Mutating a minibinder against a Deinococcus NUDIX hydrolase

The target, a NUDIX hydrolase from Deinococcus: MPLSRVIPLKRAAHVYLVQDGHLLLVTERMDDGSIFWGLPGGKARDGESLADAAVRQVKEETGLEMFDLEFISLLEGEMLSMTKHAHYANFARFTGKFRGELQPNDPEVLSAEWIPFDQVMQLVRFGPPPEFEERNPLIWVPTQDFLAGNPKAYYPI

The starting 64-residue binder: MEYLIIINVSKDMTLEEIKEEARSLYKKVASEVGLDPSYEDSNILYVKVIDEDGNTRYLNIPKI

A model of the two together, with the target as the first chain:
Amino acid sequence: MPLSRVIPLKRAAHVYLVQDGHLLLVTERMDDGSIFWGLPGGKARDGESLADAAVRQVKEETGLEMFDLEFISLLEGEMLSMTKHAHYANFARFTGKFRGELQPNDPEVLSAEWIPFDQVMQLVRFGPPPEFEERNPLIWVPTQDFLAGNPKAYYPI
Amino acid sequence: MEYLIIINVSKDMTLEEIKEEARSLYKKVASEVGLDPSYEDSNILYVKVIDEDGNTRYLNIPKI
């Protein structure tokens, strides 16, 4: 069995929250001074379900309480980390209902903003392949499909 | 840290043999890098198998 192996697994969950033709995005300032636009969400804790991670991270980043979550997509594939170590990505996208008012409390989050559907893709960066998964263009194809009303349940990345 | 274990299977392997290989692989890695070997069968250990034709499937599916 010469090809059996163990690889670190990174699980993360992000959300599409929608209100009146707007998608909720969050921002953070990068070290070079630029603004990164992303979906609310982030890495799951060991053993945490991706749905629970979505609820927790959205509350931390935006102040909103999500409920009645609906699974939209799984993004899956082998990727390199910032430190050039291989890991296996297992990234879920959810939508759902929410309540409360925007109160970003996470020190890494500069803002949470409702963005009209037709402005979303121009805000998300598709530069040269970056060291970070969040800048990888393949993670934004599912968002483009979601905004067009045709998300797939599975995306290899 | 969570881990995905990838196991090549043949028609001769039983489910129990596949699970034992997964446990053995995890314990070896955990010992070498100082991870807690008590996590081997927890919700943080996931198993994918590759059959003789190259098809893959999860034996133990990551939680969503």

The site centers on the target's strand from Arg5 to Arg11, which pairs with the binder's first strand. Around it lie the target's N-terminal loop, the Arg45 to Ser49 loop, and strands bearing Phe71, Glu76, Tyr88, Asn90 and Phe94. All structures and binding effects here are computed, not measured.

Each mutant is built on and compared with the template, the best design so far. Mutated residues are the binder's, and their contact partners are the target's.

What does I61R do, given that loop residue Ile61 has no steady contact?

Prediction: The mutant binds more tightly in the model and becomes the template. Arg61 grazes Leu74, Glu76 and Asn90, while binder Pro62 settles against Leu9 and Arg11. A positive charge near Glu76 may help position this loop.

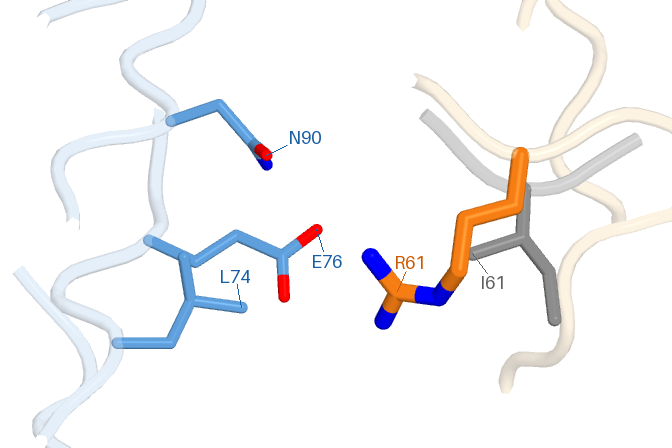
I61R beside target Leu74, Glu76 and Asn90, with the old side chain gray, the new one orange and the target's residues blue. The close-ups each come from a single predicted structure, whose polar contacts are dashed; a bond that most other predictions lack is treated as absent in the text.

What about L4A+V9A+P62G? Leu4, in the first strand, packs against Ile7 and Tyr88. In loops, Val9 brushes Met1 and Pro62 rests on Leu9 and Arg11.

Prediction: The modelled interaction gets weaker. Ala4 keeps the strand pairing and Tyr88 but loses packing on Ile7, Ala9 still brushes Met1, and Gly62 only skims Asn90. Lost nonpolar contact is a plausible cause, though the mutations cannot be separated.

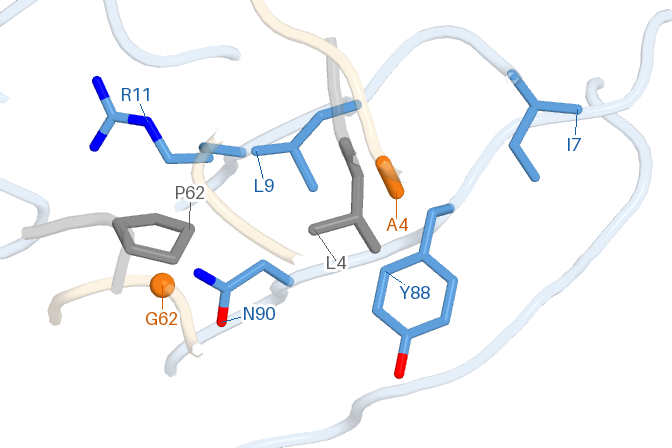
L4A+P62G with target Ile7, Leu9, Arg11, Tyr88 and Asn90.

How does E2K fare? Glu2, in the first strand, pairs with Leu9, forms a salt bridge with Arg11 and hydrogen-bonds to the Gly47 backbone, but lies against the like-charged Asp46.

Prediction: It scores below the template. Lys2 retains only the Leu9 contacts. The bonds to Arg11 and Gly47 apparently outweigh any repulsion from Asp46.

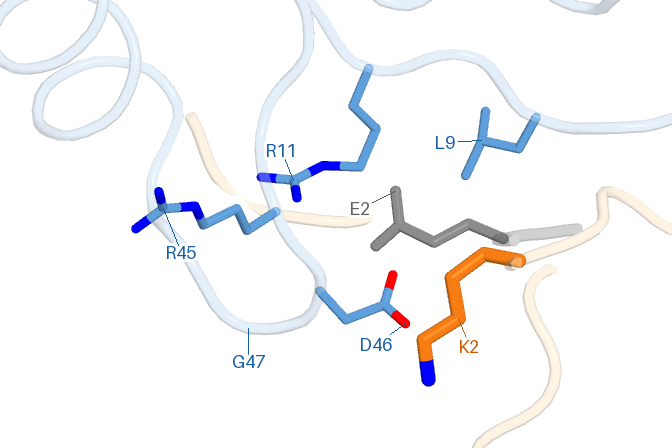
E2K with target Leu9, Arg11 and Arg45 to Gly47.

Helix residue Glu21 hydrogen-bonds to Ser4. What follows from E21Q?

Prediction: Computed binding is about the same, so the template stays. Gln21 keeps the bond, which seems not to need a charge.

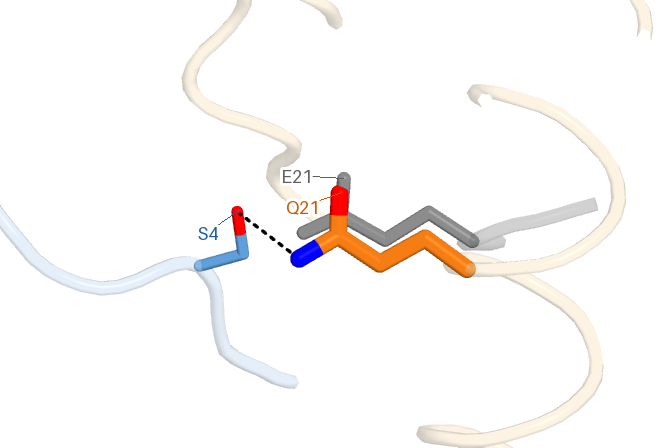
E21Q with target Ser4.

What happens with L4M+L25D+R61M? Leu4 contacts Ile7 and Tyr88, helix residue Leu25 covers Ser4 to Val6, and Arg61 lies near Glu76.

Prediction: The mutant is predicted to bind far more weakly, and no reliable complex emerges. Burying a charge at position 25 could be costly, but no single mutation can be blamed.

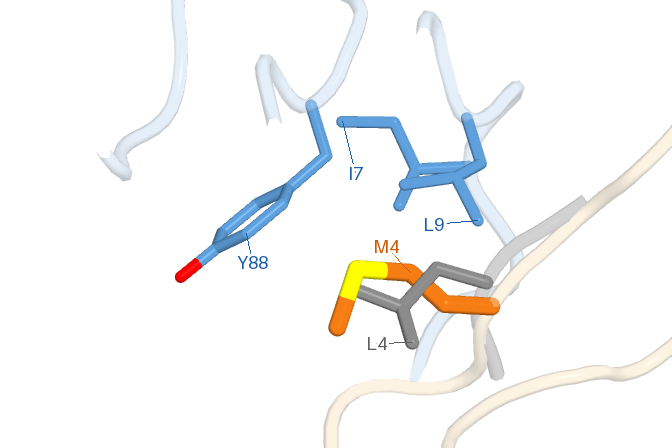
L4M with target Ile7, Leu9 and Tyr88.

And E2W+E21L+K48Y? Glu2 bonds to Arg11 and Gly47, Glu21 to Ser4, and Lys48, in the second strand, to Tyr88.

Prediction: It scores far below the template, with no dependable placement. Three charged hydrogen-bonding side chains give way to largely nonpolar ones, which may leave their partners unsatisfied.

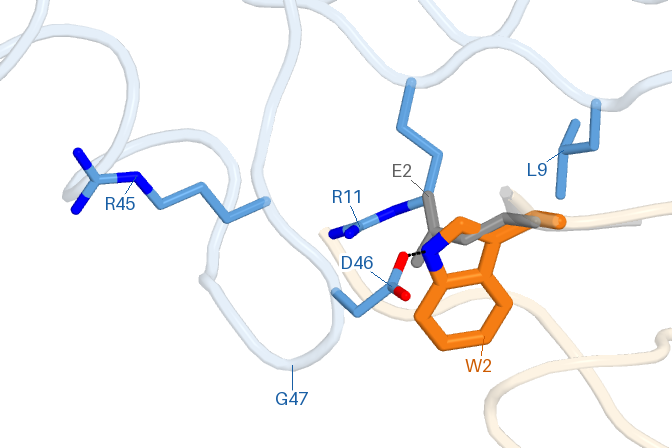
E2W with target Leu9, Arg11 and Arg45 to Gly47.

The C-terminal Ile64 lies against Phe71 and Phe94. What is the effect of I64V?

Prediction: It is predicted to weaken binding. Val64 keeps Phe71 but loses Phe94, probably because it is one carbon shorter.

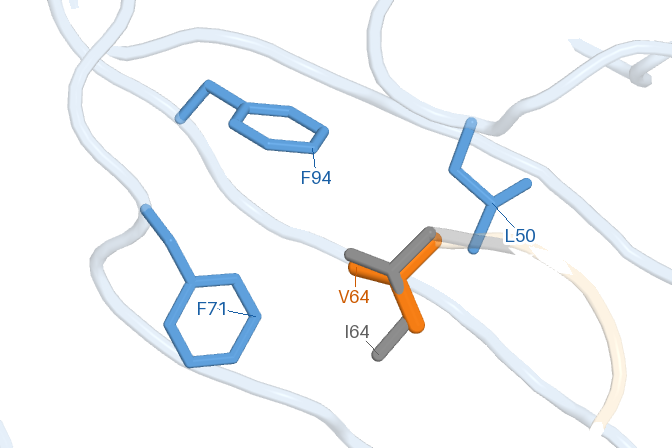
I64V with target Leu50, Phe71 and Phe94.

What does P62I do where Pro62 meets Leu9 and Arg11?

Prediction: The modelled interaction gets much weaker. Ile62 finds no lasting partner, and binder Glu21 loses its bond to Ser4. Since glycine also lost the Leu9 and Arg11 contacts, proline's rigid ring may be what shapes this loop.

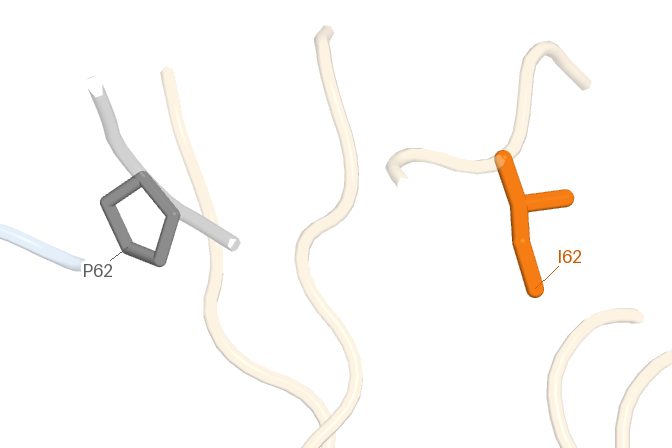
P62I, with the old binder laid onto the new pose and no target residue close enough to draw.

Tyr46, in the second strand, touches Leu9. How does Y46F compare?

Prediction: It scores about level with the template and is not kept. Phe46 touches Leu9 too, suggesting that the hydroxyl adds little.

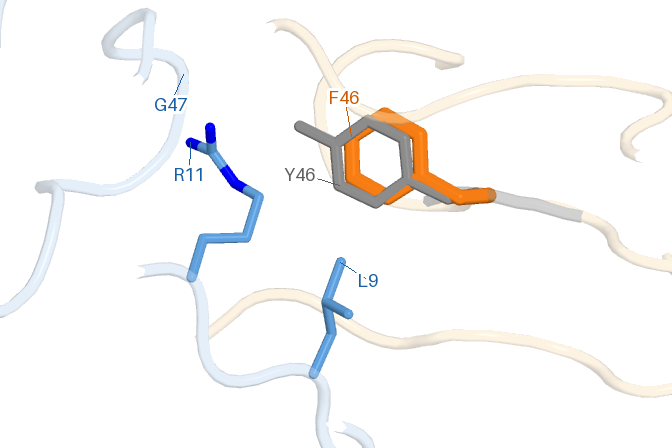
Y46F with target Leu9, Arg11 and Gly47.

What comes of V9I+Y26F+I44N? Val9 brushes Met1, helix residue Tyr26 has no steady partner, and loop residue Ile44 presses against Asp46.

Prediction: The combination is computed to be favorable and becomes the template. Ile9 has no regular contact, Phe26 grazes Val6, and Asn44 skims Gly47. Removing a nonpolar group from beside Asp46 might help, but these faint contacts do not explain the gain.

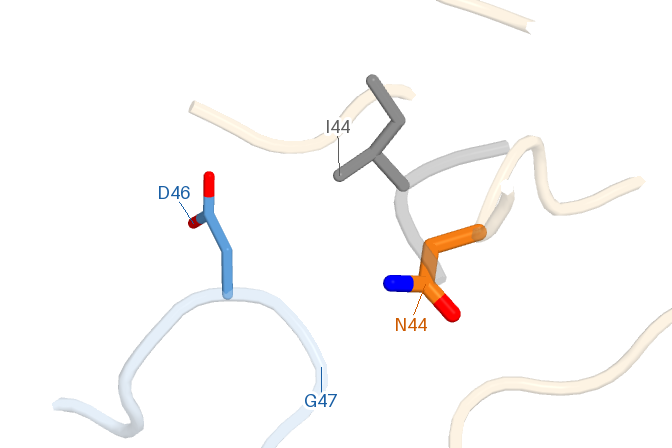
I44N with target Asp46 and Gly47.

Arg61 lightly touches Leu74, Glu76 and Asn90. What does the reversal R61I do?

Prediction: The mutant is predicted to bind much more weakly. Ile61 makes no steady contact, and the binder loses the Lys48 salt bridge to Glu76, Pro62's packing on Leu9 and Lys63's backbone bond to Arg11. Arginine seems to support its neighbors' contacts.

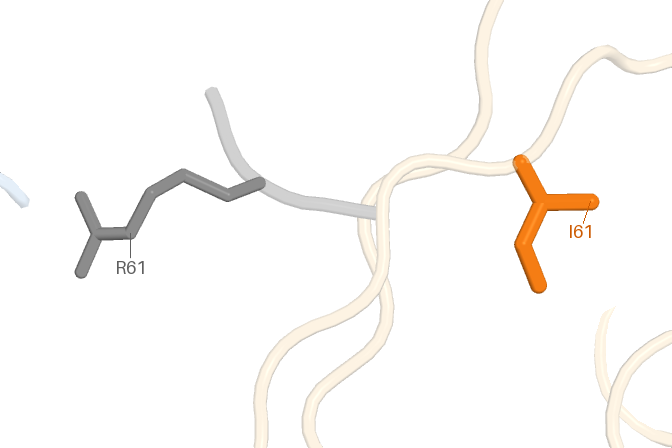
R61I, with the old binder laid onto the new pose and no target residue near enough to show.

How about L4Y+N8I+L25D? Leu4 meets Ile7 and Tyr88, first-strand Asn8 hydrogen-bonds to Pro2 and Ser4, and Leu25 covers Ser4 to Val6.

Prediction: It scores far below the template, without a credible bound pose. Both mutants containing L25D fare this way, but both also replace Leu4, so the cause stays open.

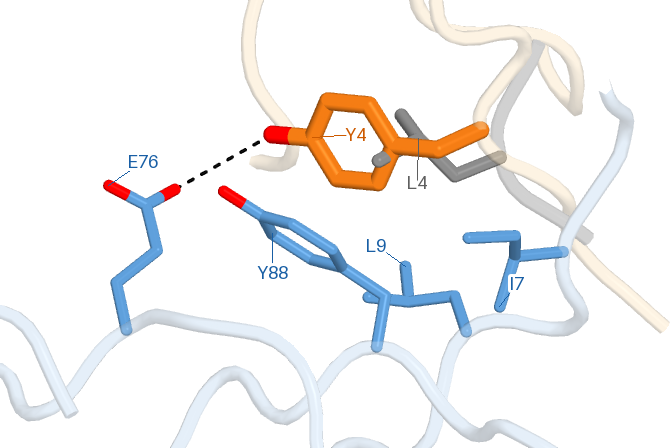
L4Y with target Ile7, Leu9, Glu76 and Tyr88.

What does E2M do, placing a neutral side chain where Glu2 bonds to Arg11 and Gly47?

Prediction: It is computed to be unfavorable. Met2 packs against Leu9 and Asp46 but, like lysine, loses both bonds, which again points to the carboxylate. Binder Ile64 also leaves Phe71 and Phe94.

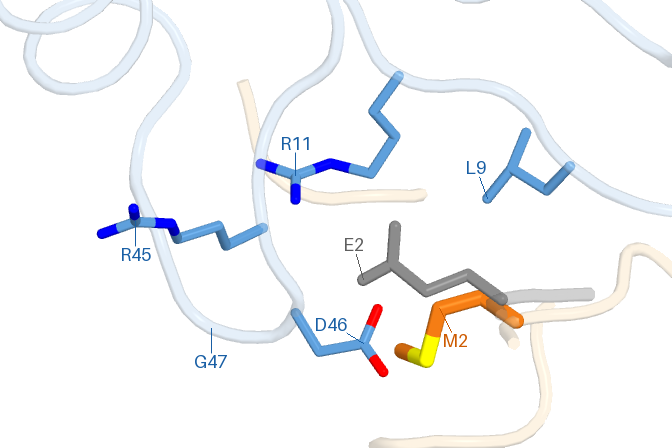
E2M with target Leu9, Arg11 and Arg45 to Gly47.

Ile5, in the first strand, packs against Val6. What is the result of I5A?

Prediction: The modelled interaction gets stronger, and this mutant becomes the template. Ala5 only grazes Arg5 and Val6, but binder Phe26 now packs on Val6 and binder Lys63 gains a backbone bond to Leu50. The smaller residue may let the helix approach.

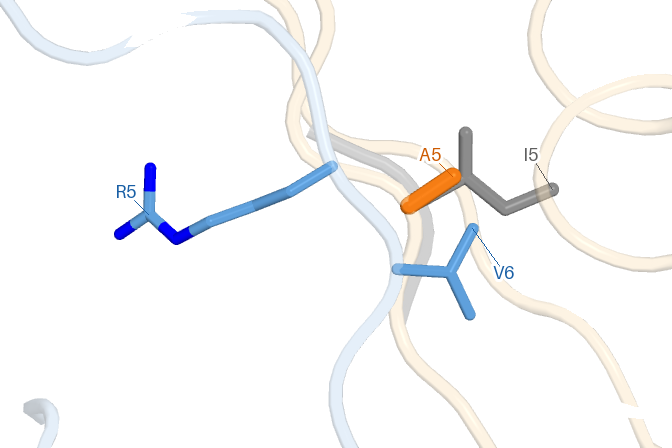
I5A with target Arg5 and Val6.

Binder Met1 hydrogen-bonds to Asp46 through its backbone. What does M1G change?

Prediction: Modelled binding is essentially unchanged, and the template stays. Gly1 makes the same bond, which needs no side chain.

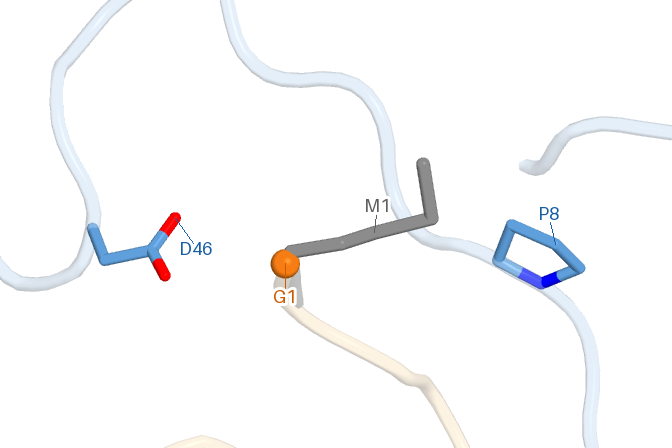
M1G with target Pro8 and Asp46.

Binder Ile7, in the first strand, just brushes Ser4. How does I7L do?

Prediction: It scores below the template. Leu7 brushes Ser4 too, and binder Leu25 gains packing on Val6, so the contacts do not explain the drop. Isoleucine's preference for strands may matter.

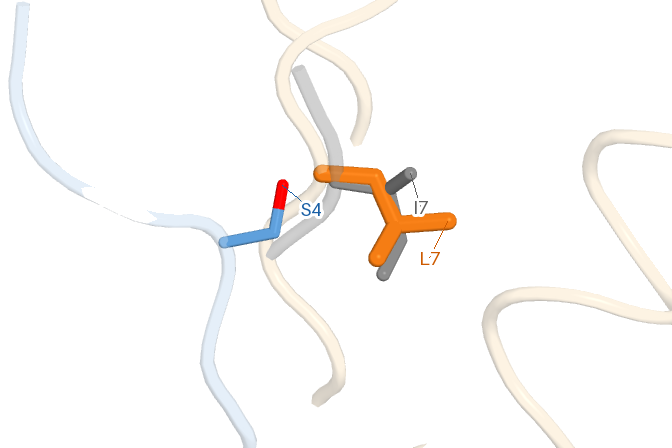
I7L with target Ser4.

What happens with M1G+N8Y+V29Y? Met1 bonds to Asp46, Asn8 bonds to Pro2 and Ser4, and helix residue Val29 touches Val6.

Prediction: The set is predicted to strengthen binding and is kept. Tyr8 gives up the Pro2 bond but lies across Pro2, Leu3 and Ser4, retaining its backbone bond to Ser4. Tyr29 reaches Pro8 as well as Val6. Gly1 keeps its bond and was neutral alone, so the broader packing of one or both tyrosines is the likely source.

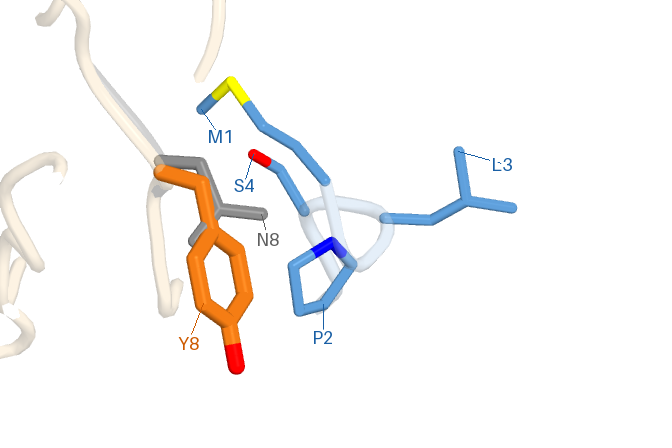
N8Y with target Met1, Pro2, Leu3 and Ser4.

This mutant, M1G+I5A+N8Y+V9I+Y26F+V29Y+I44N+I61R relative to the start, is the best overall and is predicted to bind far more tightly than the starting binder.

Its sequence: GEYLAIIYISKDMTLEEIKEEARSLFKKYASEVGLDPSYEDSNNLYVKVIDEDGNTRYLNRPKI

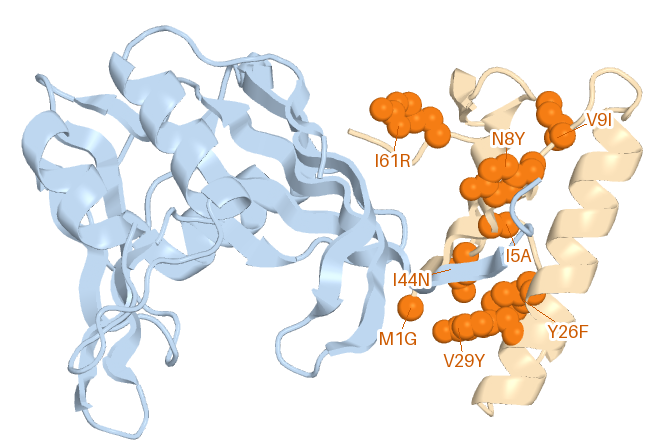
The final complex, with the target pale blue, the binder pale orange and side chains that differ from the start as orange spheres.

Against this target, the predictions favor a strand whose positions 2, 4 and 6 pair with the target's Leu9, Ile7 and Arg5. They favor glutamate at 2 for Arg11 and Gly47, a small residue at 5 and isoleucine at 7. At the binder's far end they favor arginine at 61 near Glu76, proline at 62 against Leu9 and Arg11, and isoleucine at 64 to span Phe71 and Phe94. Aromatic rings at 8, 26 and 29 suit the target's Pro2 to Pro8 stretch, though each arrived with other mutations. Positions 1, 21 and 46 tolerate the single changes that preserve their contacts.

The predictions disfavor removing the charge at 2 or 61, replacing the binder's Pro62 and shortening its Ile64. On the less certain evidence of combined mutants, they also disfavor replacing its Leu4 or putting aspartate at 25.